# Reading a nanobody interface on PTPN20

An exposed isoleucine on a strand of human tyrosine-protein phosphatase non-receptor type 20 (PTPN20) offers a binder two things: a backbone to pair with and a hydrophobic side chain to lean on. All structures and binding outcomes here are computed rather than measured.

Target sequence: IMQEFMALELKNLPGEFNSGNQPSNREKNRYRDILPYDSTRVPLGKSKDYINASYIRIVNCGEEYFYIATQGPLLSTIDDFWQMVLENNSNVIAMITREIEGGIIKCYHYWPISLKKPLELKHFRVFLENYQILQYFIIRMFQVVEKSTGTSHSVKQLQFTKWPDHGTPASADSFIKYIRYARKSHLTGPMVVHCSAGIGRTGVFLCVDVVFCAIVKNCSFNIMDIVAQMREQRSGMVQTKEQYHFCYDIVLEV

Starting nanobody: QVQLQESGGGLVQPGGSLRLSCAASGFTFSSYQMSWVRQAPGEGREWVSGISSSGGSTEYADSVKGRFTIARDNVKNTLYLLMDSLKSDDTAVYYCAKEGRKTIISFPDYTDSWGQGTQVTVSS

Modelled complex:
């Protein structure tokens, strides 16, 4: 496991970050050094505007699993985030962070605060239709209305609230339940998955989701290959050796 | 047929106490983890507390820790919630819920079986 992670860390991947490094886009990045590759970034609208987000396609046993890995939205990028979700027909958002952890802002509160008042955006209105607070995660059902057409889209947000301040969860069971529920909820488009930077906890989610889909189908899988595929499409996916080890720990609990 | 019937709710003053009961039938009660869930008017449902099938492990939402106690009697097939130091924010309909006998491979269903609920109102 340690040698696999070291090999992944030493691999020199070609790719450029020109869009994320443009002066006009620097304020759209939560972390100045965590950027999408130009080749896999998610474009916004006809002008292909910038958002810190990457398409991720993972192939295993002839099946393709499609995701958007992205940072936690900033106040200035909330409109862009919802535009991305709707333009890609995504019906699931997996959020693997609390808004504030250890006194540090990890992600802006980009959804409507209550059932009573919608979030008013430039081109969209987002309604919180229902929510459920579970032991380890929160389920939120949104209706997103495009103002110009009146077209309505249903989006389910799943916020995992029990990732520890340091390391990884001591028990994989709660995170497994979360991931399997997210997969069950998926209907259209890529799953949108984010934490704070969109590479660490997000990488673990993508890896484990693919592994469990493979297990359900009685197919083989290779965690190193899955992580390698992710890293070709968004730099640094699965940030730490502890996170990499956790992907294996989850499999052992099966 | 899974049947869950909650009782013991009522009107109580702030700082007061109530004991909720949930009579269970139609399944092997001692084989399942059980929980309490509540829903205030105009709000979403909120998990309150959970207890393992044996009763050996309990968990609580932060909003109720130190004030509520979950317990079970596997002989009587009954789940309990002892509520102390009640606040106005505790006003809700309280439901007991049977947790699925989840495996890592199966998809969880968070709309699983629960009862009709019992109203708890905390007001002066």
């Amino acid at each position: 496991i340690m040698q696999e992670f070291m090999a992944l860390e030493l691999k020199n991947l070609p790719g450029e970050f020109n869009s994320g490094n443009q002066p006009s886009n620097r304020e759209k990045n939560r972390y100045r050094d965590i950027l999408p590759y130009d080749s896999t970034r998610v474009p916004l609208g006809k002008s292909k505007d910038y958002i810190n987000a990457s398409y991720i396609r993972i192939v295993n046993c002839g099946e393709e699993y499609f995701y958007i890995a992205t940072q936690g939205p900033l106040l200035s990028t909330i409109d862009d985030f919802w535009q991305m979700v709707l333009e890609n027909n995504s019906n699931v958002i997996a959020m693997i962070t609390r808004e504030i952890e250890g006194g540090i802002i990890k992600c802006y509160h980009y959804w409507p605060i209550s059932l009573k008042k919608p979030l008013e955006l430039k081109h969209f209105r987002v309604f919180l239709e229902n929510y459920q607070i579970l032991q380890y995660f929160i389920i939120r059902m949104f209706q997103v209305v495009e103002k110009s057409t009146g077209t309505s889209h249903s989006v389910k947000q799943l916020q995992f609230t029990k990732w520890p301040d340091h390391g990884t969860p001591a028990s994989a069971d709660s995170f497994i339940k979360y991931i399997r529920y997210a997969r069950k909820s998926h209907l259209t488009g890529p799953m949108v998955v984010h934490c704070s930077a969109g590479i660490g906890r997000t990488g673990v989610f993508l890896c484990v989701d693919v592994v469990f889909c493979a297990i359900v189908k009685n197919c083989s899988f290779n965690i190193m290959d899955i992580v390698a595929q992710m890293r070709e499409q968004r730099s640094g996916m699965v940030q730490t050796k502890e996170q990499y080890h956790f992907c294996y720990d989850i499999v052992l609990e099966v | 047929q899974v049947q869950l019937q909650e009782s013991g709710g009522g009107l109580v003053q702030p700082g007061g106490s109530l004991r909720l009961s949930c009579a269970a039938s139609g399944f092997t009660f001692s084989s399942y983890q059980m929980s309490w869930v509540r829903q205030a008017p105009g709000e979403g449902r909120e998990w309150v507390s959970g207890i393992s099938s044996s009763g050996g492990s309990t968990e609580y939402a932060d909003s109720v820790k130190g004030r509520f106690t979950i317990a079970r009697d596997n002989v009587k097939n009954t789940l309990y919630l002892l509520m102390d130091s009640l606040k106005s924010d505790d006003t809700a309909v309280y439901y007991c819920a049977k947790e699925g006998r989840k495996t890592i491979i199966s998809f969880p269903d968070y709309t699983d079986s629960w009862g009709q609920g019992t109203q708890v109102t905390v007001s002066s």

Numbering runs sequentially along each chain, without an antibody scheme. The nanobody's framework residues Glu43 to Trp47 lie along target Tyr131 and Ile133, the isoleucine in question. Its third binding loop, CDR3, reaches across neighbouring helices. Each variant is built on and compared with the baseline, the best design so far. Replacements are always in the binder.

## CDR3 and the helical face

The first variant has histidine in place of Gln33, tryptophan in place of Lys102 and tyrosine in place of Ile104. Gln33, in CDR1, has no steady partner. Lys102 forms a salt bridge with target Asp173, and Ile104 rests against target Ile176, Phe212, Glu253 and Val254. Is predicted binding stronger or weaker?

Prediction: Neither, about on par with the baseline, which stays. Trp102 meets target Ile176, Lys177 and Arg180, and Tyr104 adds a hydrogen bond to Asp173. These gains may offset the lost salt bridge.

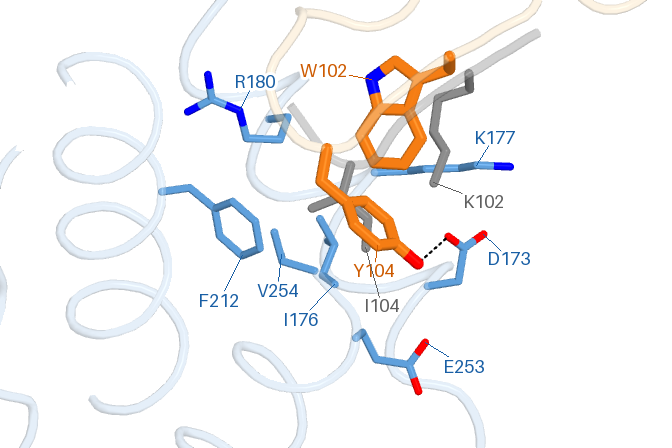
Tyr104 and Trp102 near target Asp173, Ile176 and Phe212, with old side chains gray, new ones orange and target residues blue. Dashes in these pictures mark polar contacts in a single prediction; the discussion ignores those that don't recur across predictions.

Next come alanine in place of Gln33, tryptophan in place of Phe107 and valine in place of Tyr110. Phe107 touches target Arg180, Arg183 and Lys184, while Tyr110 covers target Leu134, Phe137 and Tyr181. Does computed affinity improve?

Prediction: No, it drops. The pose shifts, Trp107 lies against target Lys177 and Tyr181, and Val110 holds no steady contact. Losing the tyrosine ring is a plausible cause, though it is not isolated.

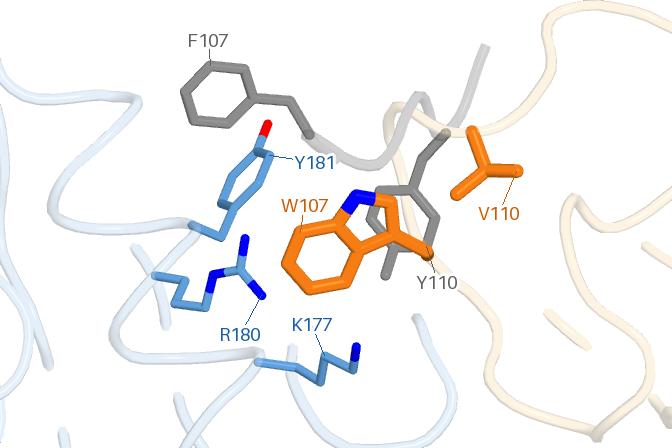
Trp107 and Val110 with target Lys177, Arg180 and Tyr181, the old binder overlaid on the new pose.

## Around the target's Gln135 loop

Consider arginine in place of Gln33, aspartate in place of Glu59 and leucine in place of Ile104. Glu59, in CDR2, only brushes target Gln135, and Ile104 sits on the patch around target Phe212. Tighter or looser in the model?

Prediction: Tighter, and all three enter the baseline. Asp59 hydrogen-bonds to target Gln135, which Arg33 grazes, while Leu104 only skims target Glu253 and Val254. The shorter acid may place its carboxylate better, but the credit belongs to the set.

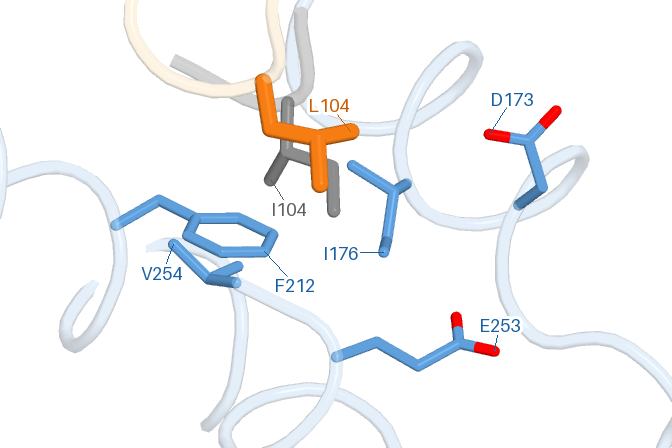
Leucine in place of Ile104, with target Ile176, Phe212, Glu253 and Val254.

Now put tryptophan in place of Asp59, the hydrogen-bond partner of target Gln135. Should we expect a stronger or weaker binder?

Prediction: Far weaker, with no reliable pose. A bulky indole probably cannot substitute for a small polar group here.

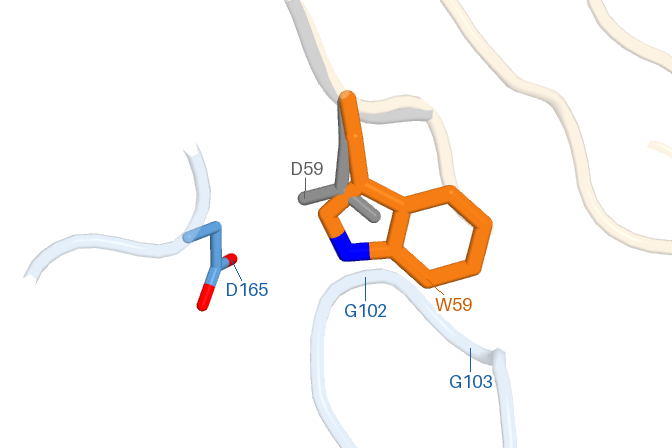
Trp59 with target Gly102, Gly103 and Asp165, the old binder overlaid on the new pose.

Another variant has tryptophan in place of Tyr110 and leucine in place of Thr111. Tyr110 currently touches target Leu134, Tyr136, Phe137 and Lys177, and Thr111 has no lasting contact. Can you tell whether predicted affinity improves?

Prediction: No, it is steady, so neither is kept. Trp110 retains those partners except Leu134, and binder Glu99 gains a salt bridge to target Lys177. A different aromatic ring seems acceptable here.

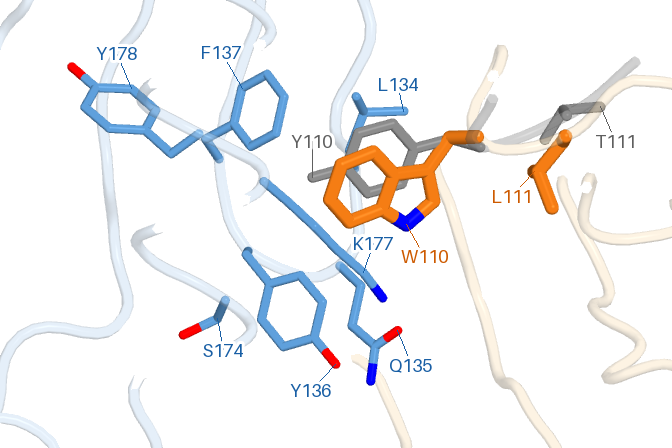
Trp110 and Leu111 with target Leu134, Tyr136, Phe137 and Lys177.

Take histidine in place of Asp59, which bonds to target Gln135, and methionine in place of the unengaged Thr111. Is modelled binding tighter or looser?

Prediction: Much looser, and the pose becomes uncertain. Given the result with tryptophan at 59, losing the aspartate is the likelier cause.

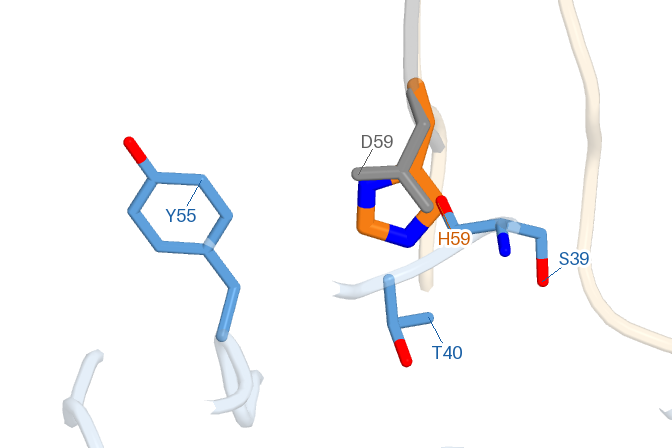
His59 with target Ser39, Thr40 and Tyr55, the old binder overlaid on the new pose.

## Along the CDR3 loop

Valine in place of Phe107 removes a ring lying against target Arg180, Tyr181 and Lys184. Is this variant predicted to bind more strongly or more weakly?

Prediction: Neither, and the baseline stands. Val107 reaches the same residues, suggesting that the ring is dispensable. Elsewhere, binder Leu104 and Tyr110 gain contacts while Lys102 loses its salt bridge.

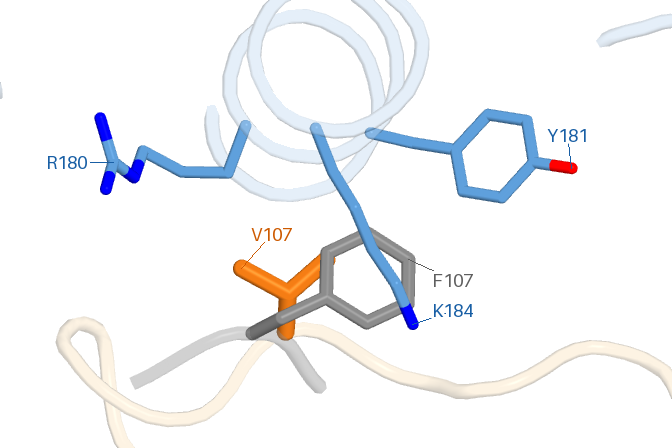
Valine in place of Phe107, beside target Arg180, Tyr181 and Lys184.

Methionine in place of Glu99 changes a residue with no steady target contact in the baseline. Does expected affinity improve?

Prediction: No, it drops sharply, leaving no trustworthy pose. The baseline's contacts do not explain this. The acid may support the loop's shape or complement target Lys177, its partner in an earlier variant.

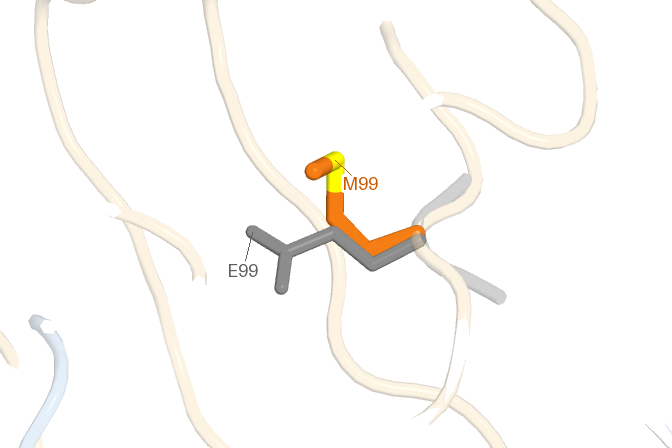
Methionine in place of Glu99, the old binder overlaid on the new pose, with no target residue near enough to draw.

Next are tyrosine in place of Ile105 and phenylalanine in place of Thr111. Ile105 lightly brushes target Arg180, Ile215, Val216 and Val254, and Thr111 still lacks a partner. Tighter or looser computed binding?

Prediction: Tighter, and both are carried forward. Tyr105 settles on target Val216 and Phe111 on target Leu134, while binder Leu104 gains packing against Arg180, Phe212 and Ile215. Together the rings may seat the loop more fully on hydrophobic surface.

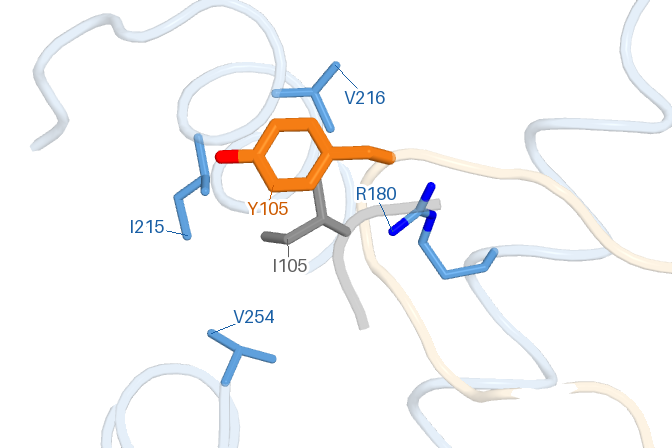
Tyrosine in place of Ile105, with target Arg180, Ile215, Val216 and Val254.

Try arginine in place of Thr103, which has no steady contact, and lysine in place of Pro108, which grazes target Lys184. Is the modelled binder stronger or weaker?

Prediction: Far weaker, without a dependable pose. Added positive charge may be repelled by this basic helix, and losing proline may loosen the loop.

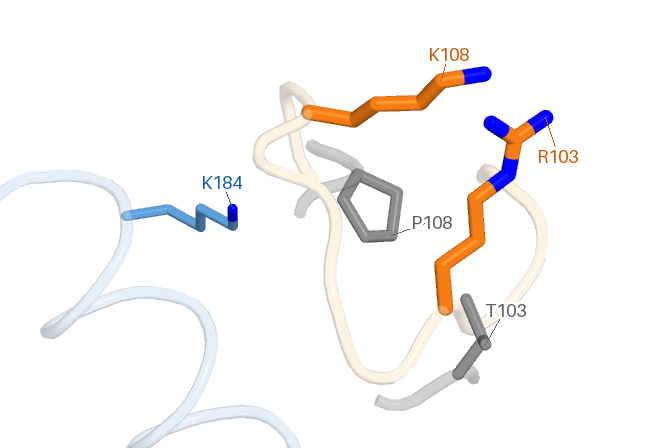
Lys108 and Arg103, with target Lys184.

## The target helix from Asp173 to Lys184

This variant has tyrosine in place of Lys102 and glutamate in place of Phe107. Lys102 pairs with target Asp173, while Phe107 leans on target Arg180 and makes a backbone hydrogen bond to Lys184. Would you expect affinity to improve?

Prediction: No, it holds steady, and the baseline is unchanged. Tyr102 lies against target Ile176, Lys177 and Arg180, and Glu107 touches Lys184 without a salt bridge. New packing may roughly balance the lost bonds.

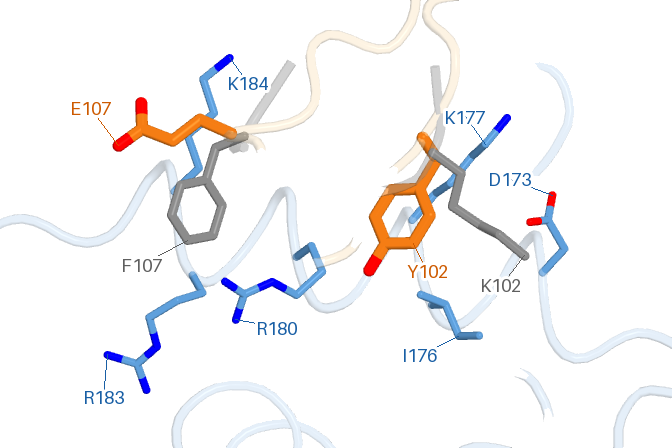
Tyr102 and Glu107 with target Asp173, Lys177, Arg180 and Lys184.

Starting from those same contacts, take tryptophan in place of Lys102 and leucine in place of Phe107. Is predicted binding tighter or looser?

Prediction: Much tighter, and both join the baseline. Trp102 covers target Ile176 and Lys177. Leu107 fits against target Arg180, Tyr181 and Lys184, keeping the backbone bond, and binder Pro108 and Tyr110 gain backbone hydrogen bonds to Tyr181. The pair may let the loop settle along the helix. Trp102 also appears in a variant with no net gain, so it cannot take sole credit.

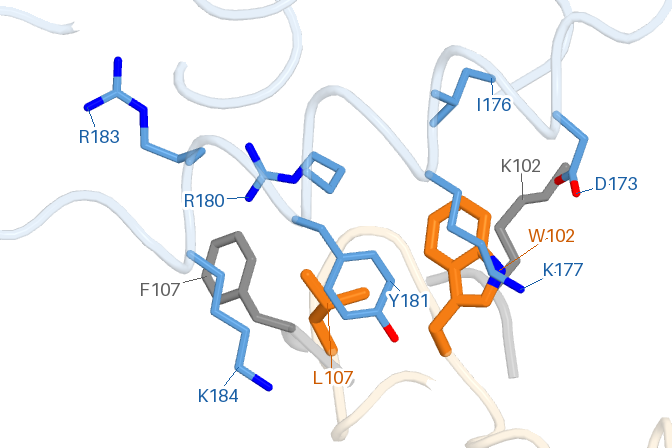
Leu107 and Trp102 with target Ile176, Lys177, Arg180, Tyr181 and Lys184.

Now consider methionine in place of that Leu107 and asparagine in place of Tyr110, which spans target Leu134, Phe137 and Tyr181. Stronger or weaker in the model?

Prediction: Weaker. Met107 stops packing against target Tyr181 and Lys184, Asn110 retains only Leu134, and the backbone bonds to Tyr181 disappear. As with valine at 110, the missing ring is a reasonable suspect.

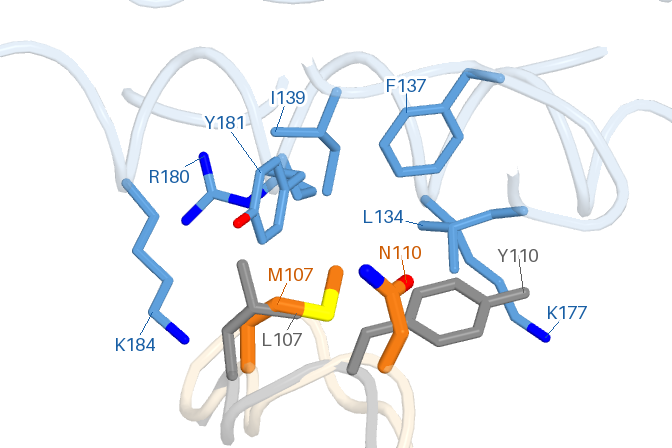
Asn110 and Met107 with target Leu134, Phe137, Arg180 and Tyr181.

Valine in place of Leu104 comes with valine in place of Asp109. Leu104 contacts target Arg180, Phe212, Ile215 and Val254, and Asp109 forms a salt bridge with target Lys184. Does computed affinity improve?

Prediction: No, it drops. Val104 makes a backbone hydrogen bond to target Arg180 but packs only against Val254, and Val109 has no steady partner. Shorter reach and the lost salt bridge may both contribute.

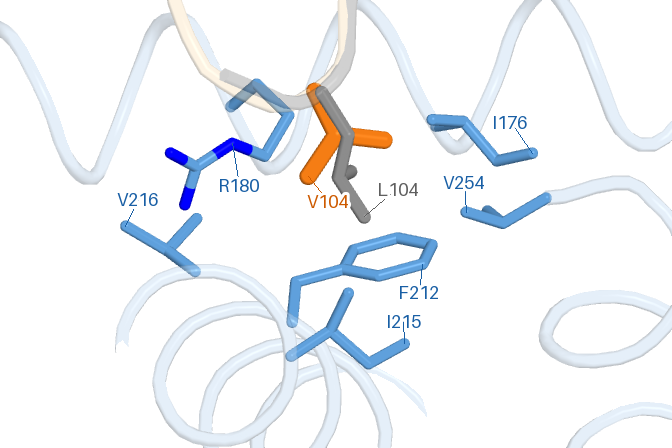
Valine in place of Leu104, with target Arg180, Phe212, Ile215 and Val254.

## The whole interface

The best design carries Arg33, Asp59, Trp102, Leu104, Tyr105, Leu107 and Phe111, and is predicted to bind far better than the start.

Final sequence: QVQLQESGGGLVQPGGSLRLSCAASGFTFSSYRMSWVRQAPGEGREWVSGISSSGGSTDYADSVKGRFTIARDNVKNTLYLLMDSLKSDDTAVYYCAKEGRWTLYSLPDYFDSWGQGTQVTVSS

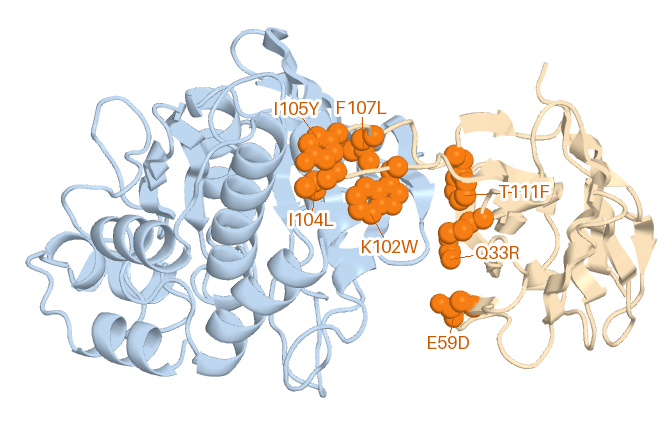
The final complex, with the target pale blue, the binder pale orange and changed side chains as orange spheres.

The predictions favor a binder that keeps its framework paired with target Tyr131 and Ile133 and offers target Gln135 polar partners, here Arg33 and the compact Asp59. In CDR3, they favor aromatic rings at 102, 105, 110 and 111 combined with leucines at 104 and 107, although most of this evidence comes from grouped replacements. Acids at 99 and 109 complement target Lys177 and Lys184.

They disfavor rings at 59 and methionine at 99. With less certainty about individual positions, they also argue against small side chains at 110, valines at 104 and 109, and positive charges at 103 and 108.